# Mutations in a nanobody designed against ribosomal protein uL18

The nanobody covered a β-sheet face of bacterial uL18, a protein of the large ribosomal subunit, together with the adjoining loops and part of a helix. This surface mixes aromatic and aliphatic side chains with polar and charged ones.

Target sequence: MSKVSRRESTQKRHARIRRRVSGTSERPRLAVFRSNQHIYVQLIDDVAQHTIASASTVDPEVKDKIESGANCAAASEVGKLIAQRAKAKGIEQVVFDRGGNLYHGRVQTLADAAREAGLNF

Starting nanobody (VHH): DVQLVESGGGLVNPGGSLRLSCAASGRTSSVAMIGWFRQAPGKEREFVVAILRDGSTLDAVSLEGRFTISRDNAKNTVYLQINSLRPEDTAVYYCASLVVFRPSSFIFVSAYDYWGQGTLVTVSS

The two are predicted to dock like this:
Amino acid sequence: MSKVSRRESTQKRHARIRRRVSGTSERPRLAVFRSNQHIYVQLIDDVAQHTIASASTVDPEVKDKIESGANCAAASEVGKLIAQRAKAKGIEQVVFDRGGNLYHGRVQTLADAAREAGLNF
Amino acid sequence: DVQLVESGGGLVNPGGSLRLSCAASGRTSSVAMIGWFRQAPGKEREFVVAILRDGSTLDAVSLEGRFTISRDNAKNTVYLQINSLRPEDTAVYYCASLVVFRPSSFIFVSAYDYWGQGTLVTVSS
């Protein structure tokens, strides 16, 4: 058999994409979770099944600086904070787990703030 | 103790939709959050989406908003609506409950006190 079916090729591509979004202790996965009131971010070591660092709009360090947990200003503070906490643990490189979507609003703002504060992804 | 029973799994075509149910019984007044996890073949259980006691929801951005959670308090039942289904969504889906919500750990299996037996979702090609 000399050809791989279109379906098989597509499935292999999807599998590679899922494998690429996997964090380690040296390059953890930056995963974002959202609600209508808050945004949460975690740096995950998928090998050890452990969160290395986290930040959210319910953190006291963020809560005192914002009026709402649901806007871009809040997302910027969370992005800064996760970068600071990652740096304190010696982590500069991460893998951003965004899926296949173009991200806007809060998620984009969080990512931009994390990059400005020193995270590479 | 809290008992959780999932239902609604099955075989669906790519691009389709499916609604899963998680019926809760027992000491449900102590539950702070009910979450959905999934376990694809050969993989670890991974967090999908959750709903807190106050009705606010949590979803993973990486899942592209395709997973919507809701609750019917009169029936003590939580629903997971899965839209735009893809082959990679094939997994056993579990609901789980926890008593204490912690923002830093809610994605891990160890944070959850009670689990259902799971319901299988298969997305054909």
């Amino acid at each position: 058999m000399s050809k791989v079916s279109r379906r098989e090729s597509t499935q292999k591509r999807h599998a590679r994409i899922r494998r690429r979004v996997s964090g380690t202790s040296e390059r953890p996965r930056l995963a974002v979770f959202r609600s209508n009131q808050h945004i949460y971010v975690q740096l995950i070591d998928d090998v050890a099944q452990h969160t290395i660092a986290s930040a959210s709009t319910v953190d006291p360090e963020v809560k005192d600086k914002i009026e709402s947990g649901a806007n871009c200003a809040a997302a910027s503070e969370v992005g800064k904070l996760i970068a600071q906490r990652a740096k304190a643990k010696g982590i500069e490189q991460v893998v951003f787990d965004r899926g296949g979507n173009l991200y806007h609003g809060r998620v984009q703002t969080l990512a931009d703030a994390a990059r400005e504060a020193g995270l590479n992804f | 103790d809290v008992q959780l029973v999932e239902s609604g799994g099955g075989l669906v075509n790519p691009g389709g939709s499916l609604r899963l149910s998680c019926a809760a019984s027992g000491r449900t007044s102590s539950v702070a959050m009910i979450g959905w996890f999934r376990q694809a073949p050969g993989k670890e259980r991974e967090f999908v989406v959750a709903i807190l006691r106050d009705g606010s929801t949590l979803d993973a951005v990486s899942l592209e908003g395709r997973f919507t959670i809701s609750r019917d308090n009169a029936k003590n039942t939580v629903y997971l609506q899965i839209n735009s289904l893809r082959p990679e969504d094939t997994a056993v889906y579990y609901c789980a409950s926890l008593v204490v919500f912690r923002p830093s750990s809610f994605i891990f299996v160890s944070a959850y006190d009670y689990w259902g037996q799971g319901t299988l979702v298969t997305v054909s090609s």

The structures and binding outcomes described here were all computed, with no affinity measurements behind them. Residues are numbered sequentially along each chain, not by an antibody scheme.

In the starting model, the binder's CDR2 and neighboring framework lay against target V32, F33, R34 and Y40, and reached the loop from D97 to N101. CDR3 shared F33 and Y40 and extended across target Q42 and I44 to Q49, H50 and T51. Each mutant was made from, and compared with, the best design so far.

## F101Y

With F101Y, the binder was expected to bind less tightly. In CDR3, F101 had packed against target Y40, whereas the tyrosine only grazed it. The added hydroxyl may have kept the ring from settling against its aromatic partner. The starting design was retained.

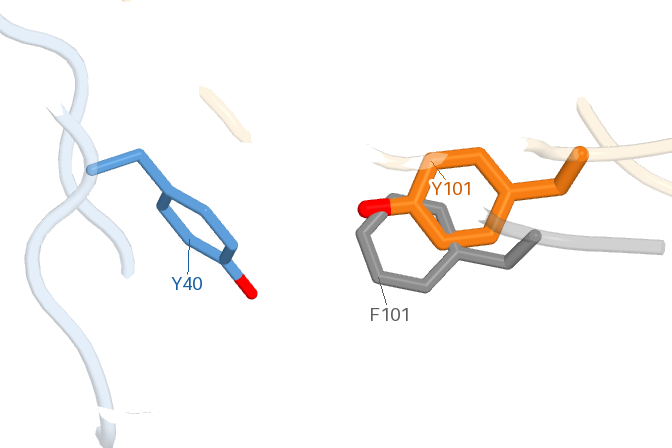
F101Y beside target Y40, with the old side chain in gray, the new one in orange and target residues in blue. The close-ups each come from a single predicted structure, whose polar contacts are dashed; the text follows the consensus of the predictions, so the two can differ.

## S104D

Within CDR3, the S104D change did not appreciably alter predicted affinity. Serine had only brushed target Q42, T51 and S54, while aspartate made a hydrogen bond to T51 involving the backbone. The cost of partly stripping water from a carboxylate may have offset that bond. The mutation was not kept.

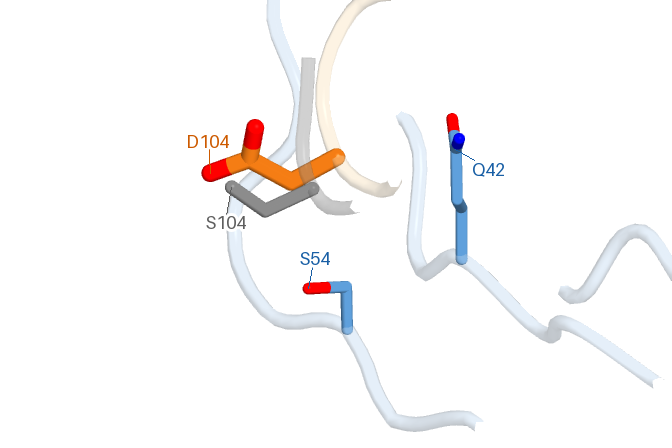
S104D with target Q42 and S54.

## V100N+P103F

V100N+P103F made the binder inferior to the starting design in predicted binding. Neither residue at CDR3 position 100 touched the target consistently. P103 had rested on target Y40 and V58, with a backbone hydrogen bond to Q42. Phenylalanine kept that bond and packed on Y40, Q42 and S54, but left V58.

Binder F108 gained contact with target I44, while binder F101 lost Y40. Replacing a compact, rigid proline may have rearranged the loop, although V100N could also have contributed. Neither mutation was kept.

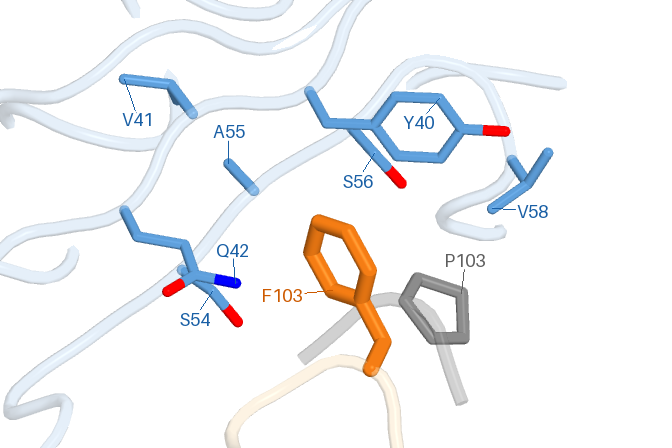
P103F among target Y40, V41, Q42, S54, A55, S56 and V58.

## F101T+S104G

Set against the starting design, F101T+S104G was predicted to bind far worse. No reliable bound structure emerged, so new contacts could not be assigned. Threonine removed the ring that had met target Y40, and glycine probably loosened CDR3 near target Q42 and S54. Their effects could not be separated, and both were discarded.

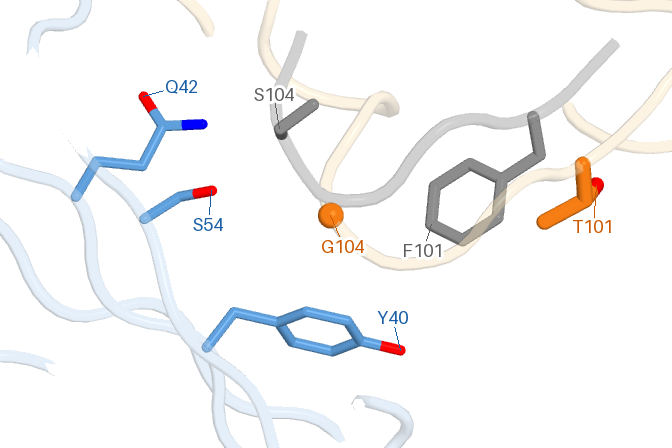
F101T+S104G with target Y40, Q42 and S54.

## I107V+F108I

Predicted binding under I107V+F108I was improved. Despite being one carbon smaller, valine at CDR3 position 107 kept the contacts of isoleucine with target F33, Q42 and I44. At 108, phenylalanine had covered target Q49, H50 and T51, and isoleucine retained the last two.

No contact was gained, so the contacts alone did not explain the result. Smaller side chains may have fitted more easily, but neither mutation could be credited individually. Both were carried forward in the new best design so far.

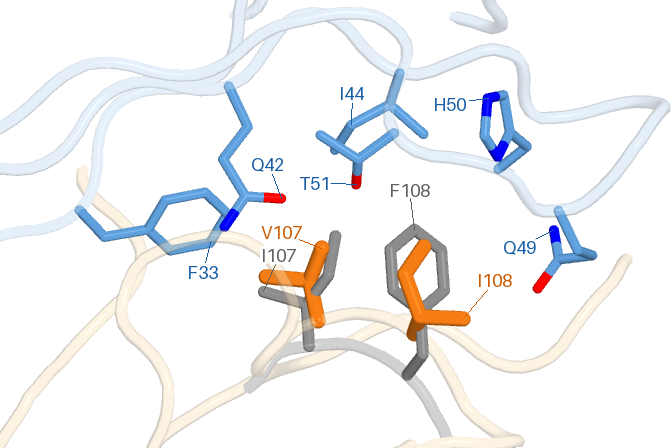
I107V+F108I against target F33, Q42, I44, Q49, H50 and T51.

## L58Q

In CDR2, L58Q strongly disfavored binding in the prediction. Leucine had packed against target Y40, and with glutamine the nanobody could no longer be placed with confidence. A polar amide was presumably a poor substitute for hydrocarbon beside that ring. Leucine was retained.

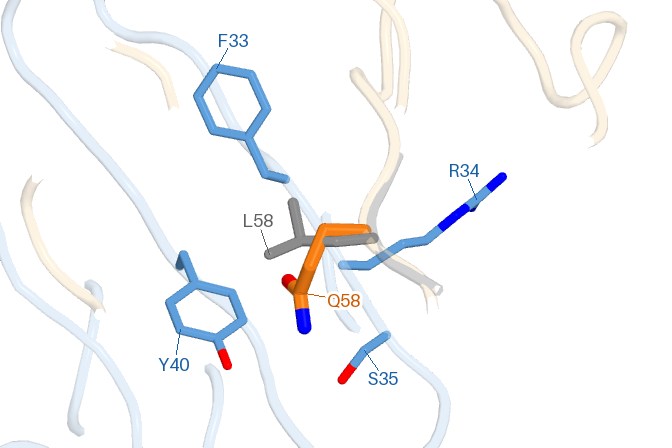
L58Q, laid onto the earlier design's pose, with target F33, R34, S35 and Y40.

## L58T+I108K

With L58T+I108K, the binder was expected to bind much less tightly. Threonine at 58 still reached target Y40 and also met F33. Lysine at 108, however, made only slight contact with target T51, where isoleucine had packed on both H50 and T51.

The binder shifted on the target, its E64 ceasing to pack on target G100 and its V107 leaving I44. Both mutations replaced a nonpolar side chain with a more polar one, and either could have been responsible. Neither was kept.

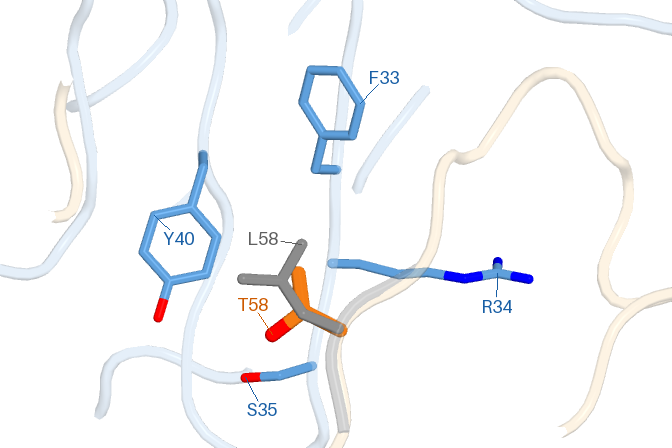
L58T with target F33, R34, S35 and Y40.

## P103K+F106I

Within CDR3, the P103K+F106I change sharply decreased predicted affinity. The bound arrangement became too uncertain to describe. Proline had contacted target Y40, Q42 and V58, and F106 had lain against target F33 and Y40. The pair therefore removed both a backbone constraint and an aromatic ring from the middle of the interface, either of which may have mattered. It was discarded.

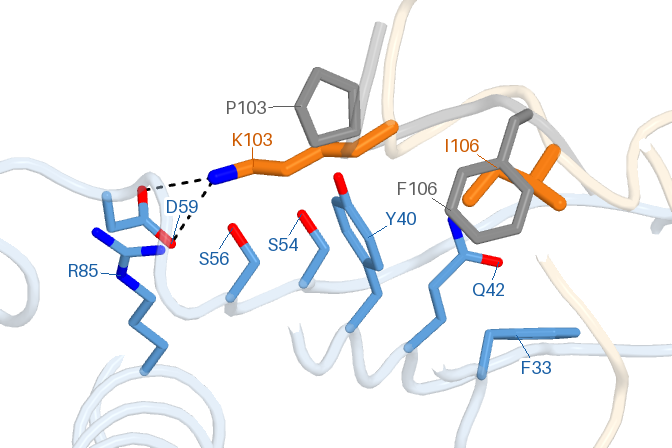
P103K+F106I with target F33, Y40, Q42, S54, S56, D59 and R85.

## D59N+F101K

In terms of modelled binding, D59N+F101K was inferior to the best design so far. In CDR2, D59 had held target R34 through a backbone-to-backbone hydrogen bond and a salt bridge. Neutral asparagine kept the first but traded the salt bridge for another hydrogen bond to the R34 backbone. Lysine at 101 lost the packing on target Y40 and found no stable partner.

Binder S104 gained a backbone hydrogen bond to target Q42, but binder E44 left Q49, and binder E64 lost its hydrogen bond and packing with G100. The missing charge pair and the missing ring were both plausible causes. Neither mutation was kept.

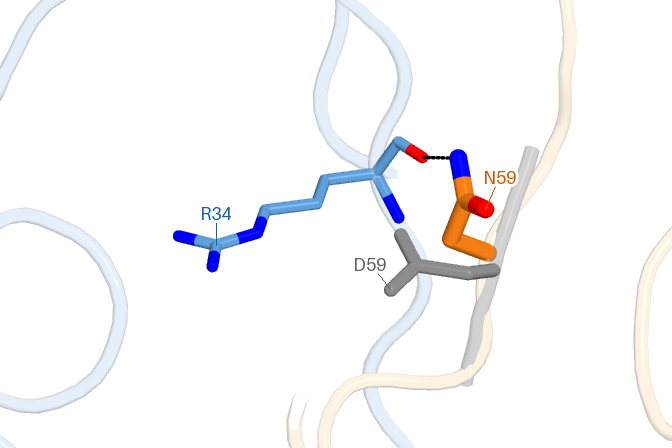
D59N beside target R34.

## D59E

Compared with the best design so far, D59E gave roughly equivalent predicted binding. Glutamate preserved both the backbone hydrogen bond and the salt bridge with target R34, suggesting that the site accepted an acid of either length. Packing of binder E64 on target G100 and of binder V107 on target I44 was lost at no evident cost. Aspartate was retained.

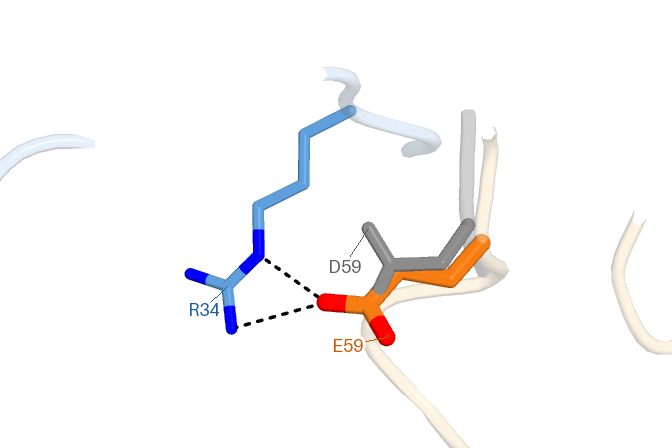
D59E beside target R34.

## L58I

Binding to the target under L58I was predicted to improve. Isoleucine packed on target Y40 just as leucine had, so no new partner accounted for the gain. It preserved the hydrophobic bulk that glutamine and threonine lacked, and its β-branch may have fitted better or steadied the backbone beside binder D59. L58I was carried forward alongside I107V+F108I.

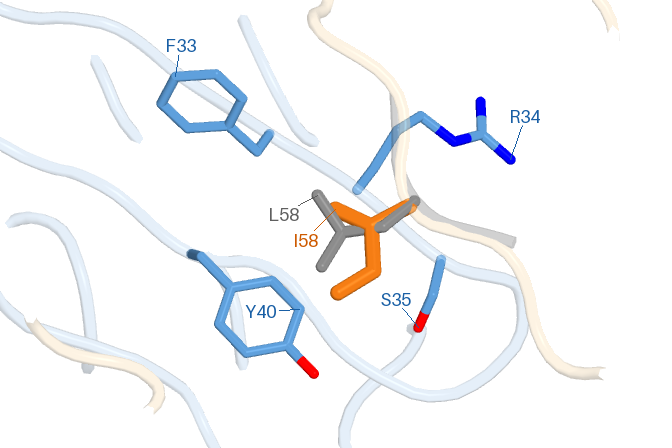
L58I with target F33, R34, S35 and Y40.

## V107L+I108K

In CDR3, V107L+I108K was computed to disfavor binding strongly. Leucine kept the contacts that valine made with target F33 and Q42. Lysine lost those of isoleucine with H50 and T51, and binder P103 lost its backbone hydrogen bond to target Q42.

Lysine at 108 had now accompanied two large predicted losses, suggesting that a long, positively charged side chain suited this site poorly. It was never tested alone, however, and neither mutation was kept.

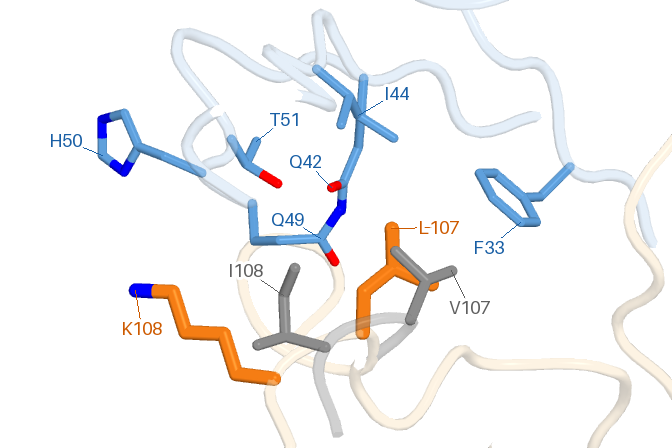
V107L+I108K with target F33, Q42, I44, Q49, H50 and T51.

## P103R+F106Y

With P103R+F106Y, the binder was expected to bind far less tightly. The model offered no dependable placement on the target. Although tyrosine preserved a ring at 106, it brought a hydroxyl to the patch formed by target F33 and Y40. Arginine put a large, flexible cation where proline had nestled against target Y40 and V58. Either could have disrupted the fit, and both were discarded.

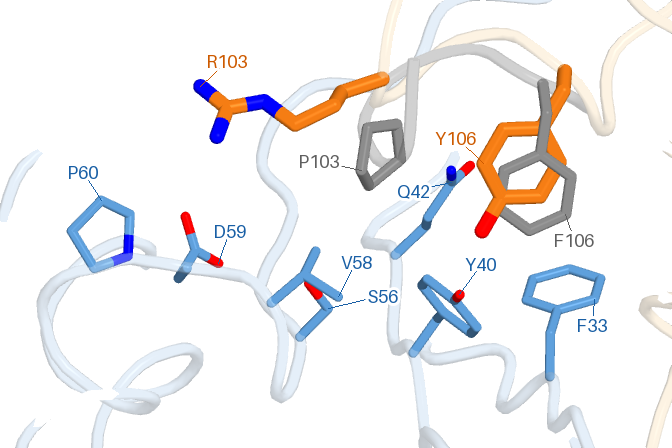
P103R+F106Y with target F33, Y40, Q42, S56, V58, D59 and P60.

## I58V+P103R

Across CDR2 and CDR3, the I58V+P103R change greatly decreased predicted affinity. Valine at binder position 58 still packed on target Y40. Arginine kept the backbone hydrogen bond to target Q42 and the contact with target V58, and added packing and a salt bridge with target D59. It no longer touched Y40, however, and neither did binder F101.

The new salt bridge was evidently insufficient. Weaker coverage of Y40 was a plausible explanation, to which the smaller valine may have contributed. Neither mutation was kept.

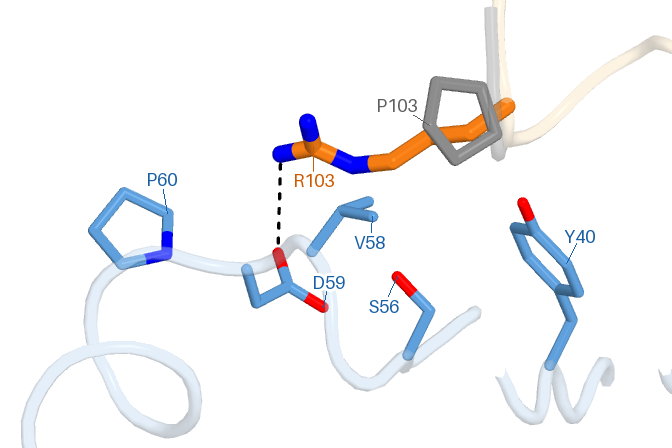
P103R with target Y40, S56, V58, D59 and P60.

## V31I

V31I left the binder on par with the best design so far in predicted binding. Neither valine nor isoleucine at this CDR1 position made lasting contact with the target, so the extra carbon presumably had little to act on. Valine was retained.

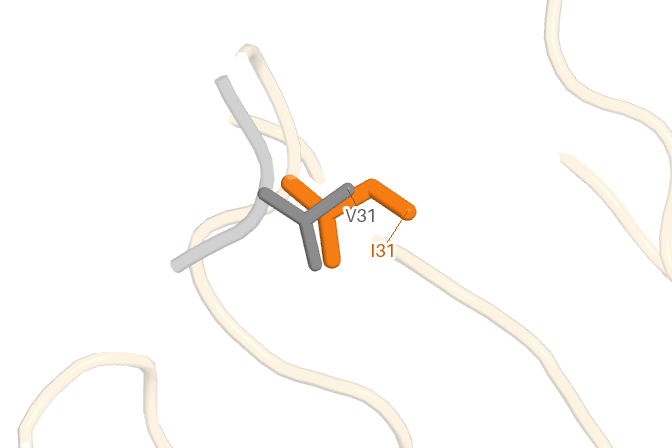
V31I, with no target residue close enough to be drawn.

## S104Y

Relative to the best design so far, S104Y was predicted to bind worse. Like serine, tyrosine only skimmed target Q42, T51 and S54. A salt bridge appeared elsewhere, between binder E88 and target R18. These contacts did not explain the decline, although a bulky ring may have been awkward beside this polar patch. Serine was retained.

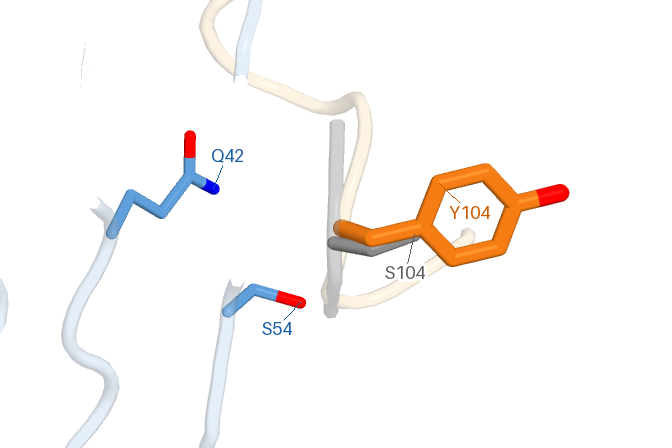
S104Y with target Q42 and S54.

## I108T

Under I108T, modelled binding to the target was improved. Isoleucine had packed on target H50 and T51, whereas threonine packed on Q49 and H50. Binder S104 also gained a backbone hydrogen bond to target Q42. A small, uncharged polar side chain may have suited these polar neighbors and let CDR3 settle against the sheet. The mutation was carried forward.

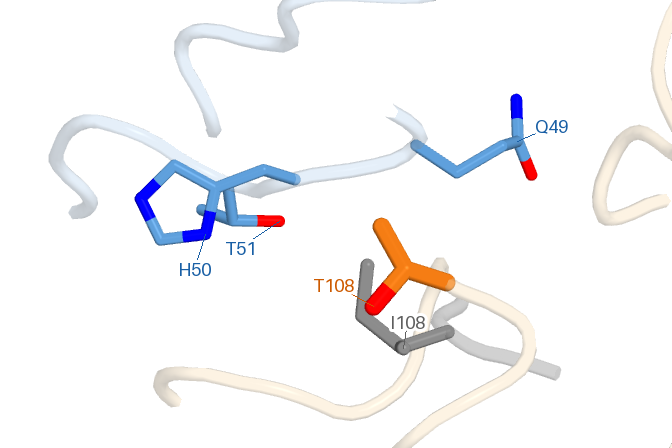
I108T with target Q49, H50 and T51.

## The resulting design

The best design overall differed from the start by L58I+I107V+F108T. It was predicted to bind far better than the starting nanobody, and its interface was modelled with confidence.

Final nanobody: DVQLVESGGGLVNPGGSLRLSCAASGRTSSVAMIGWFRQAPGKEREFVVAILRDGSTIDAVSLEGRFTISRDNAKNTVYLQINSLRPEDTAVYYCASLVVFRPSSFVTVSAYDYWGQGTLVTVSS

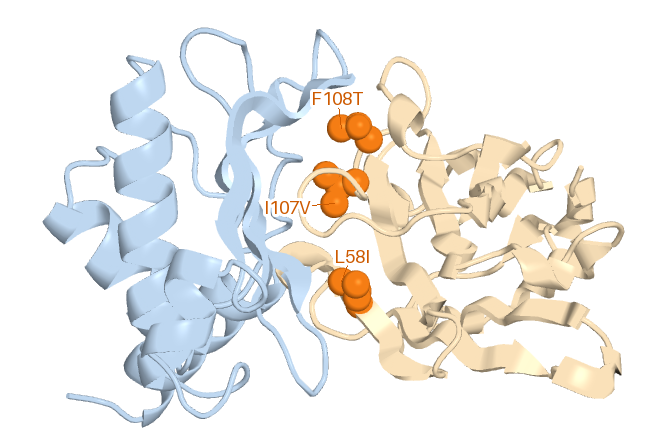
The whole final complex, with the target in pale blue, the binder in pale orange and the side chains that differ from the start as orange spheres.

## What the predictions favored against uL18

The predictions favored hydrophobic coverage of target F33 and Y40. Binder I58, F101 and P103 met Y40, binder F47, A60, V61 and V107 met F33, and binder F106 bridged the two. Isoleucine was preferred to leucine at 58, and phenylalanine to tyrosine at 101. Every mutant lacking P103 or F106 was predicted to bind worse, although each carried a second mutation.

Polar contacts surrounded this core. Binder positions 59 and 61 formed backbone hydrogen bonds with target R34 and V32, and either aspartate or glutamate at 59 supplied a salt bridge to R34. Binder P103 and S104 made backbone hydrogen bonds to target Q42. In the framework, E46 paired with target R20, S62 packed on D97 and E64 bonded to the G100 backbone, though none of these three was varied.

Toward the polar edge of the site, the predictions favored compact side chains: serine or aspartate at binder position 104, and threonine at 108 against target Q49 and H50, with valine beside it at 107. They argued against glutamine at 58 and tyrosine at 101 or 104. On the less direct evidence of paired mutations, they also argued against threonine at 58 or 101 and positive charge at 101, 103 or 108, even where it made a new salt bridge.